# A nanobody against the iron donor protein CyaY

Target, CyaY from Rhodospirillaceae: MSLDENRFITLADQLIERIADAVEDNLETADADIQSGILTITVPGLGQYVINKHTPNREIWVSSPKSGAYHFAHRDGAWVSTRDAAVVLAPLLSAELGVAV

Starting nanobody: EVQLVESGGGLVQPGGSLRLSCAASGYTVSTFPNGWYRQAPGKGREFVAAIFITGITDYADSVKGRFTISRDNSKNTVYLQMNSLRAEDTAVYYCAALAGSYRSYDYWGQGTQVTVSS

A model of the two together, with the target as the first chain:
Amino acid sequence: MSLDENRFITLADQLIERIADAVEDNLETADADIQSGILTITVPGLGQYVINKHTPNREIWVSSPKSGAYHFAHRDGAWVSTRDAAVVLAPLLSAELGVAV
Amino acid sequence: EVQLVESGGGLVQPGGSLRLSCAASGYTVSTFPNGWYRQAPGKGREFVAAIFITGITDYADSVKGRFTISRDNSKNTVYLQMNSLRAEDTAVYYCAALAGSYRSYDYWGQGTQVTVSS
Repeated sequence: MSLDENRFITLADQLIERIADAVEDNLETADADIQSGILTITVPGLGQYVINKHTPNREIWVSSPKSGAYHFAHRDGAWVSTRDAAVVLAPLLSAELGVAV
Repeated sequence: EVQLVESGGGLVQPGGSLRLSCAASGYTVSTFPNGWYRQAPGKGREFVAAIFITGITDYADSVKGRFTISRDNSKNTVYLQMNSLRAEDTAVYYCAALAGSYRSYDYWGQGTQVTVSS
């Protein structure tokens, strides 16, 4: 069953804001910016992460300069890769950025 | 006003190639993720390819190695190079800009037909 569009948007926006806050709080060398619902995290020496909603599929899409592209769907309070259920958004970013997000 | 206009579709033999173009206006193609989707008759819209702001690309498994998404910022245009076409690739192909907010809808073109038959 697909998630309701308004519910998806609420959950995704909350997640995006939490990630931005965590980066600003915990990773002094990076810059987090949200414009038009798209989160960009600029990490000196590594590159840019882009995190955005893909509303038609009820997914969060992540572009990592370190490991490539991911599509995450909401499952039981977590955002899980549609391609590999072992990959969860917050642990992935935490491992790559070296801070808890 | 954001507008996306696809072109380059047509009739092609299996194994052939086409290049689709998506001319964008009202935004700069490097400022949002852009994607290609397709819809065959009687089926839902299917993800084909995406290009992120960073330039990183992503593809559906069914098209990996055959299709290439790219963009030309000087022409404000997104492309889909389709090689080794198969009958299963027959669909209307749509370009999309992925704005990603509740109060801004994703933007879609009108579509261009691709037909692969002998």

The site centres on the target's β-strands, including Val50, Trp61, Ser63 and His71, and extends to nearby loops and helices. Residues are numbered sequentially along each chain, without an antibody scheme. Nothing here is measured: the structures are predicted, and every change in binding is a model's assessment of them. Each mutant is built on, and compared with, the incumbent, the best design so far.

## Around the binding loops

The first mutant swaps Phe52 to Met in CDR2 and Leu98 to Ile in CDR3. Phe52 lies against the target's Trp61, Val62, Ser63 and Ala69, and Leu98 against its His54 and Trp61. The pair is predicted to be very harmful. No reliable binding pose emerges; disturbing two neighbours of Trp61 may be too much, though neither swap can be blamed individually.

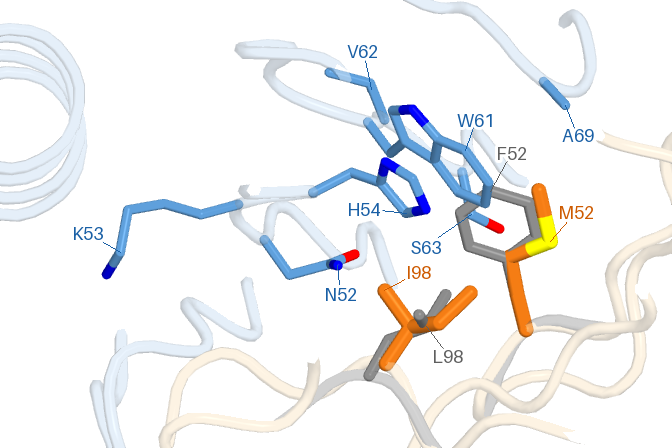
Phe52 to Met and Leu98 to Ile, overlaid on the earlier pose near target His54, Trp61 and Ser63, with old side chains gray, new ones orange and target residues blue. Throughout, dashed lines are the polar contacts of just the one model drawn; the description keeps to bonds found in a majority of the models.

Ala99 to Trp enlarges a CDR3 residue that only grazes the target's Ser36 and Ile38. The mutant underperforms in silico. Its placement is uncertain, and the indole may simply lack room.

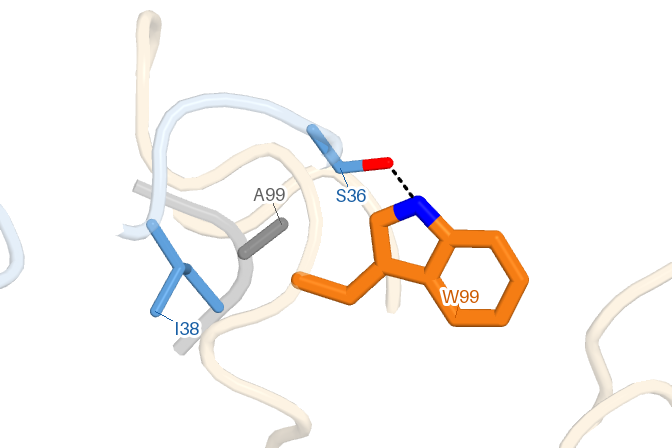
Ala99 to Trp, with target Ser36 and Ile38.

Phe32 to Tyr in CDR1 comes with Ser104 to Gly in CDR3. Phe32 rests on the target's Ile38, while Ser104 has no stable partner. This is a poorer predicted binder. Without a dependable pose, a hydroxyl beside a nonpolar side chain and a more flexible loop are both possible causes.

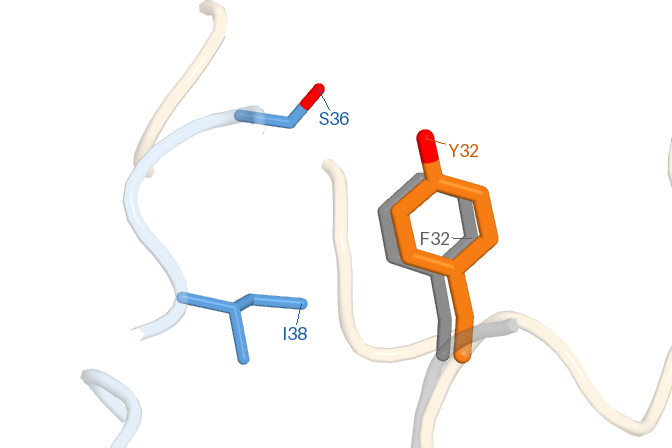
Phe32 to Tyr, with target Ser36 and Ile38.

Ile56 to His changes a CDR2 residue that brushes the target's Ser63, Ser64 and Pro65. The modelled interface deteriorates sharply. The mutant cannot be placed with confidence, and such light contacts do not explain the size of the loss.

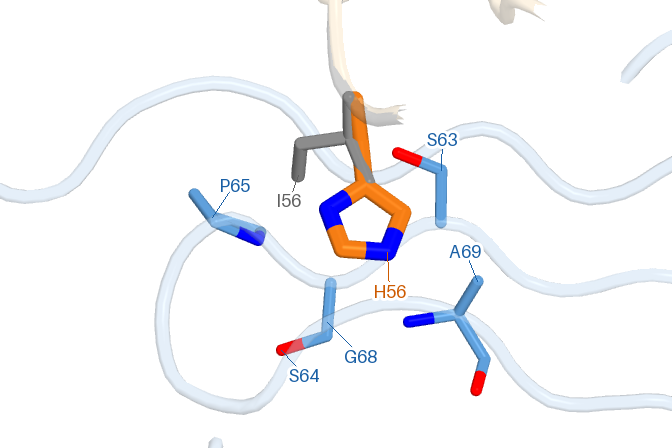
Ile56 to His, overlaid on the earlier pose near target Ser63, Ser64 and Pro65.

## The face of the target's sheet

Pro33 to Leu alters a CDR1 residue that only just reaches the target's Ile38 and Asn52. It comes out far ahead in the prediction and becomes the incumbent. Leu33 packs against the target's Asn52 and Trp61, probably filling space that the compact proline leaves open. The binder also settles differently: Leu98 gives up Trp61 for the target's Pro56, Thr54 gains the target's Val50, and Ser101 gains its Ser36.

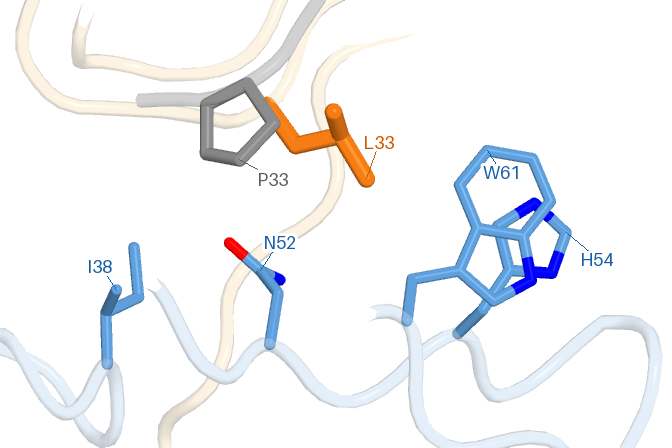
Pro33 to Leu, with target Ile38, Asn52, His54 and Trp61.

The next mutant combines Thr54 to Asn in CDR2 with Ser101 to Asp in CDR3. Thr54 sits against the target's Gln48 and Val50; Ser101 packs on its Ser36 and shares a backbone hydrogen bond with it. The modelled interface improves, and both swaps join Leu33 in the incumbent. Asn54 keeps the packing and hydrogen-bonds to Ser63 and the backbone of Gln48, while Asp101 repeats the serine's contacts. The amide's bonds plausibly outweigh lost contacts from binder Ile53 to target Ile38 and binder Trp108 to target Pro56, but neither swap is tested alone.

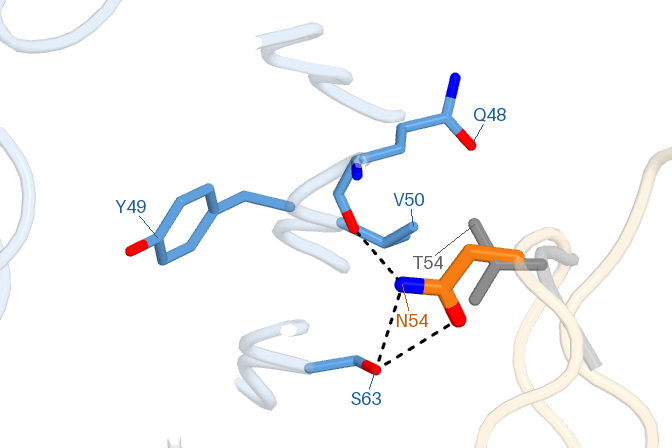
Thr54 to Asn, with target Gln48, Val50 and Ser63.

Phe52 to Met is now paired with Thr57 to Glu, also in CDR2. In the incumbent, Phe52 spans the target's Val50, Trp61, Val62, Ser63 and Ala69, whereas Thr57 skims Ala69. The mutant underperforms badly in silico. Met52 retains only Trp61 and Ser63, and Glu57 finds no lasting contact. A flexible chain seems to cover this surface less well than a flat ring, though the added charge may also matter.

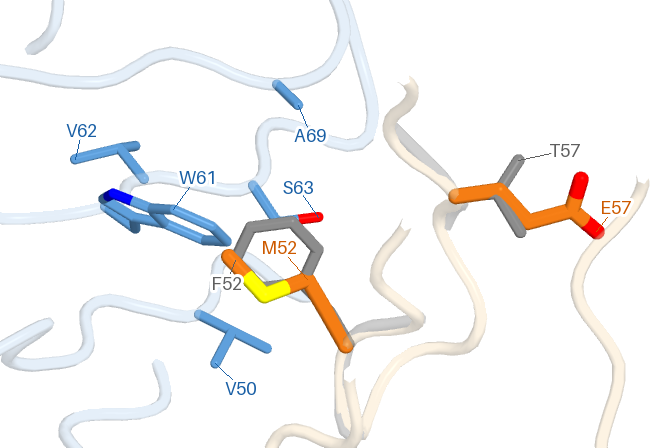
Phe52 to Met and Thr57 to Glu, with target Val50, Trp61, Ser63 and Ala69.

Phe52 to Tyr puts a hydroxyl on that same ring, alongside Ala99 to Tyr at a residue lightly touching the target's Ser36, Asn52 and Lys53. The result is a much poorer predicted binder. Tyr52 keeps all the phenylalanine's partners, Tyr99 remains marginal, and binder Ile53 leaves the target's Thr40. These contacts hardly explain the drop; a buried hydroxyl or crowding at 99 could be responsible.

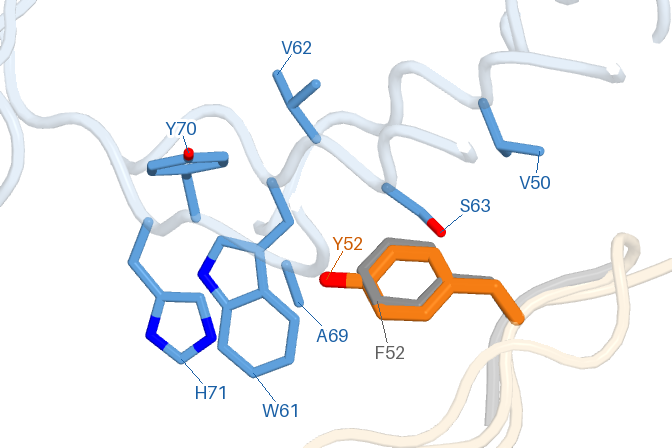
Phe52 to Tyr, with target Val50, Trp61, Ser63, Ala69 and His71.

## CDR3 and the neighbouring sheet contacts

Leu98 to Trp replaces a side chain that, in the incumbent, packs on the target's His54. The swap is predicted to be harmful. Trp98 reaches both His54 and the target's Pro56, but binder Tyr59 loses its backbone hydrogen bond to the target's Arg83. The larger ring may gain local contact by shifting the whole nanobody.

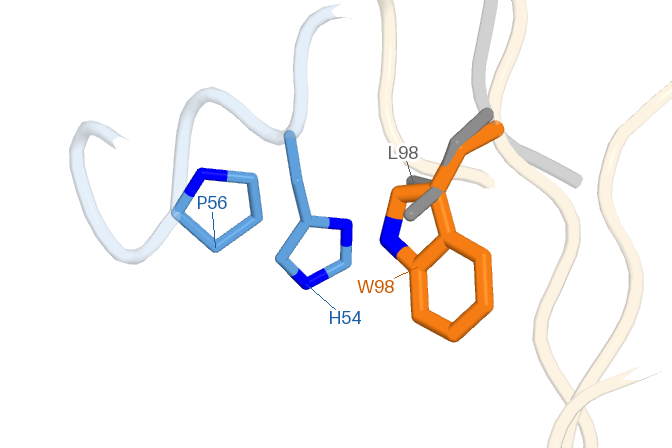
Leu98 to Trp, with target His54 and Pro56.

Gly100 to Leu and Asp101 to Asn change adjacent CDR3 residues. Both original backbones hydrogen-bond to that of the target's Ser36; Gly100 also bonds to its Lys53, and Asp101 packs on Ser36. This mutant comes out behind in the prediction. Those bonds disappear, leaving both new residues just skirting Ser36. The close approach may depend on glycine's small size and backbone freedom.

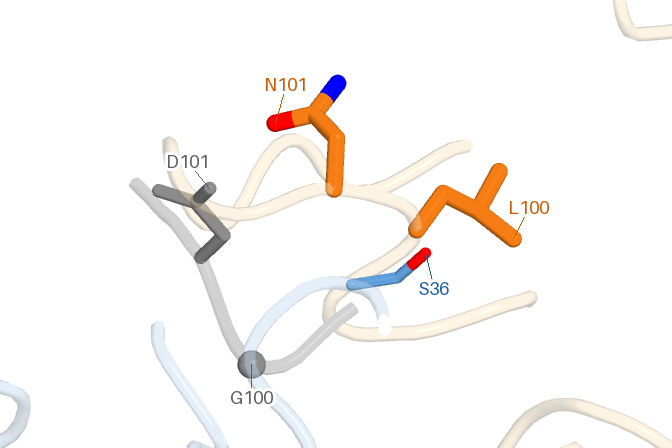
Gly100 to Leu and Asp101 to Asn beside target Ser36, with the old binder overlaid on the new pose.

Phe52 to His, at the broad contact around the target's Trp61, is joined by Ala99 to Thr, at the faint one near its Ser36. The modelled interface deteriorates severely. His52 holds only Trp61 and Ser63, and Thr99 makes glancing contacts. Binder Ile56 and Tyr59 also lose the target's Ser63 and Arg83, respectively. A smaller, more polar ring probably suits this patch poorly, although the threonine may contribute.

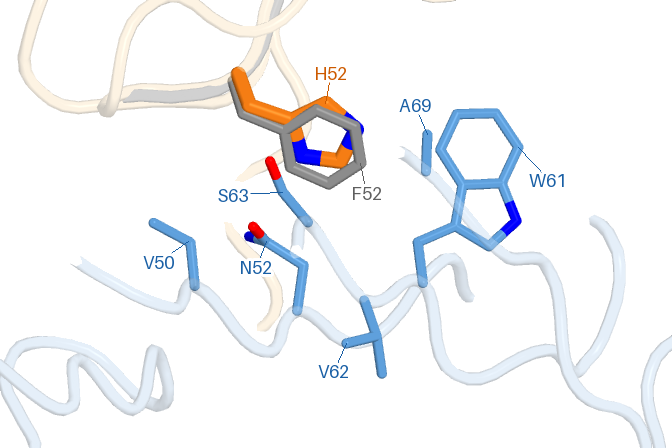
Phe52 to His, with target Val50, Trp61, Ser63 and Ala69.

Tyr102 to Trp changes the CDR3 ring that leans on Ile9 in a target helix. It is predicted to be harmless but no real help, so the incumbent stays. Trp102 makes slighter contact with Ile9, binder Leu98 gains a backbone hydrogen bond to target Asn52, and binder Ile56 slips off target Ser63. These small changes may cancel.

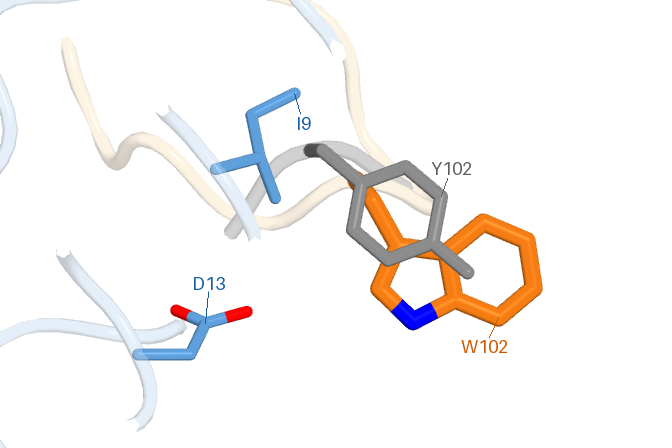
Tyr102 to Trp, with target Ile9 and Asp13.

Thr31 to Ser in CDR1 accompanies Asp101 to Ser. Thr31 grazes the target's Ile38, and Asp101 packs and bonds with its Ser36. The mutant comes out level in the prediction and is not kept. Ser31 still grazes Ile38, Ser101 trades Ser36 for a faint touch on target Lys53, and binder Ile56 loses target Ser63. Aspartate therefore looks dispensable, which suggests that Asn54 supplied the earlier paired gain.

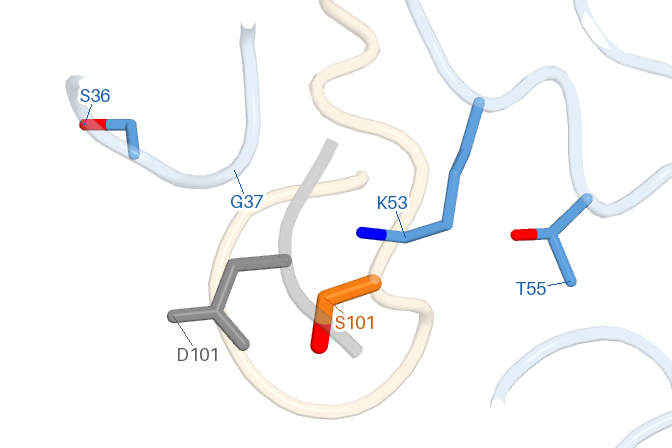
Asp101 to Ser, with target Ser36, Gly37 and Lys53.

## CDR2 by Gln48, CDR3 by Lys53 and His54

Asn54 to Pro and Ile56 to Leu both alter CDR2. Asn54 packs on the target's Gln48 and Val50 and hydrogen-bonds to Gln48 and Ser63; Ile56 rests on Ser63. Together the swaps are predicted to be highly harmful. Pro54 preserves the packing but neither bond, while Leu56 spreads onto the target's Gly68 and Ala69. Binder Phe52 loses target Val50, and binder Ile53 moves from target Thr40 to Ile38. Proline cannot donate hydrogen bonds and may distort the loop, though the leucine's share is unknown.

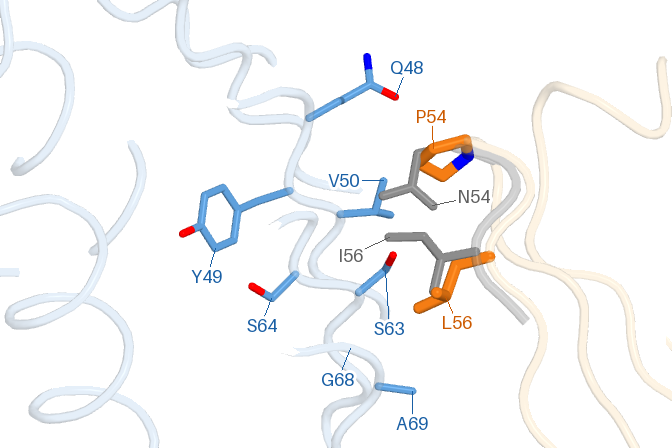
Asn54 to Pro and Ile56 to Leu, with target Gln48, Val50, Ser63 and Ala69.

Gly100 to Trp adds bulk where the binder's backbone bonds to the target's Ser36 and Lys53. The mutant underperforms in silico. Trp100 packs on the target's Ile9 and Lys53, and Ala99 gains its Ile38, but the backbone bonds of both 100 and 101 vanish. As with leucine here, a side chain appears to disrupt the loop's fit, and extra packing does not compensate.

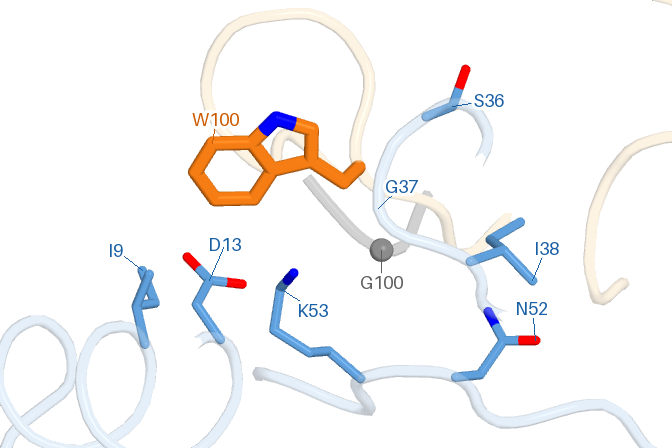
Gly100 to Trp, with target Ile9, Ser36, Ile38 and Lys53.

Leu98 to Ala trims the side chain lying against the target's His54. The design falls far behind in the prediction. Ala98 has no consistent contact, and binder Ile53 loses target Thr40. With tryptophan also unfavourable, and isoleucine part of a losing pair, this position seems to need leucine's size and perhaps its shape.

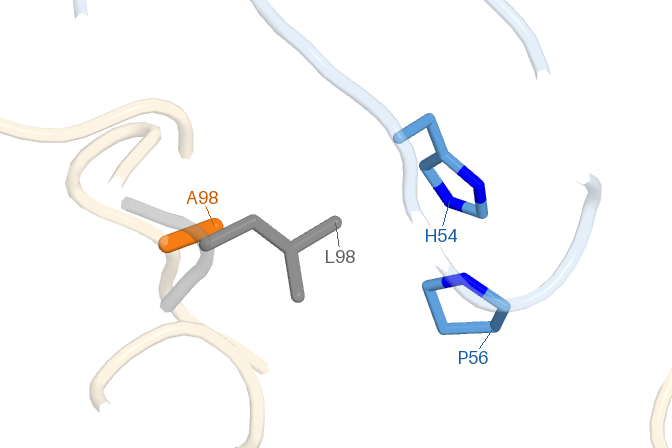
Leu98 to Ala, with target His54 and Pro56.

## What CyaY wants from a binder

The best design carries Pro33 to Leu, Thr54 to Asn and Ser101 to Asp. It is a far better predicted binder than the start, with a confidently modelled interface.

Final nanobody: EVQLVESGGGLVQPGGSLRLSCAASGYTVSTFLNGWYRQAPGKGREFVAAIFINGITDYADSVKGRFTISRDNSKNTVYLQMNSLRAEDTAVYYCAALAGDYRSYDYWGQGTQVTVSS

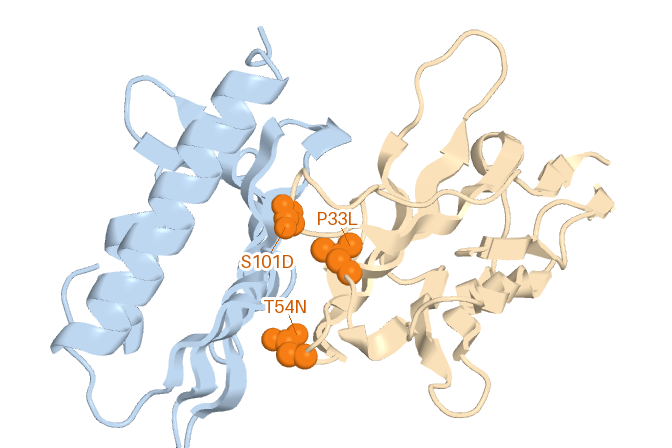
The final complex, with the target pale blue, the binder pale orange and side chains that differ from the start as orange spheres.

The predictions favor nonpolar cover over the target's Trp61 and its neighbours, supplied by binder Leu33, Phe47 and Phe52. Leu33 is the clearest single gain. Every mutant replacing Phe52 fares much worse, though always with a second swap. The target's His54 is best met by a mid-sized leucine at 98, alongside the binder's Tyr37.

Around this core, the predictions favor hydrogen bonding: Asn54 to the target's Gln48 and Ser63, and the Gly100 backbone to its Ser36 and Lys53. Binder Asp58 bonds to target His71 and forms a salt bridge with Arg83, but is never varied. Positions 31, 101 and 102 appear to tolerate some change.

The swaps to avoid are bulky side chains at 99 or 100, much larger or smaller ones at 98, histidine at 56 and probably proline at 54. Added contact tends not to help the modelled interface when it costs existing hydrogen bonds.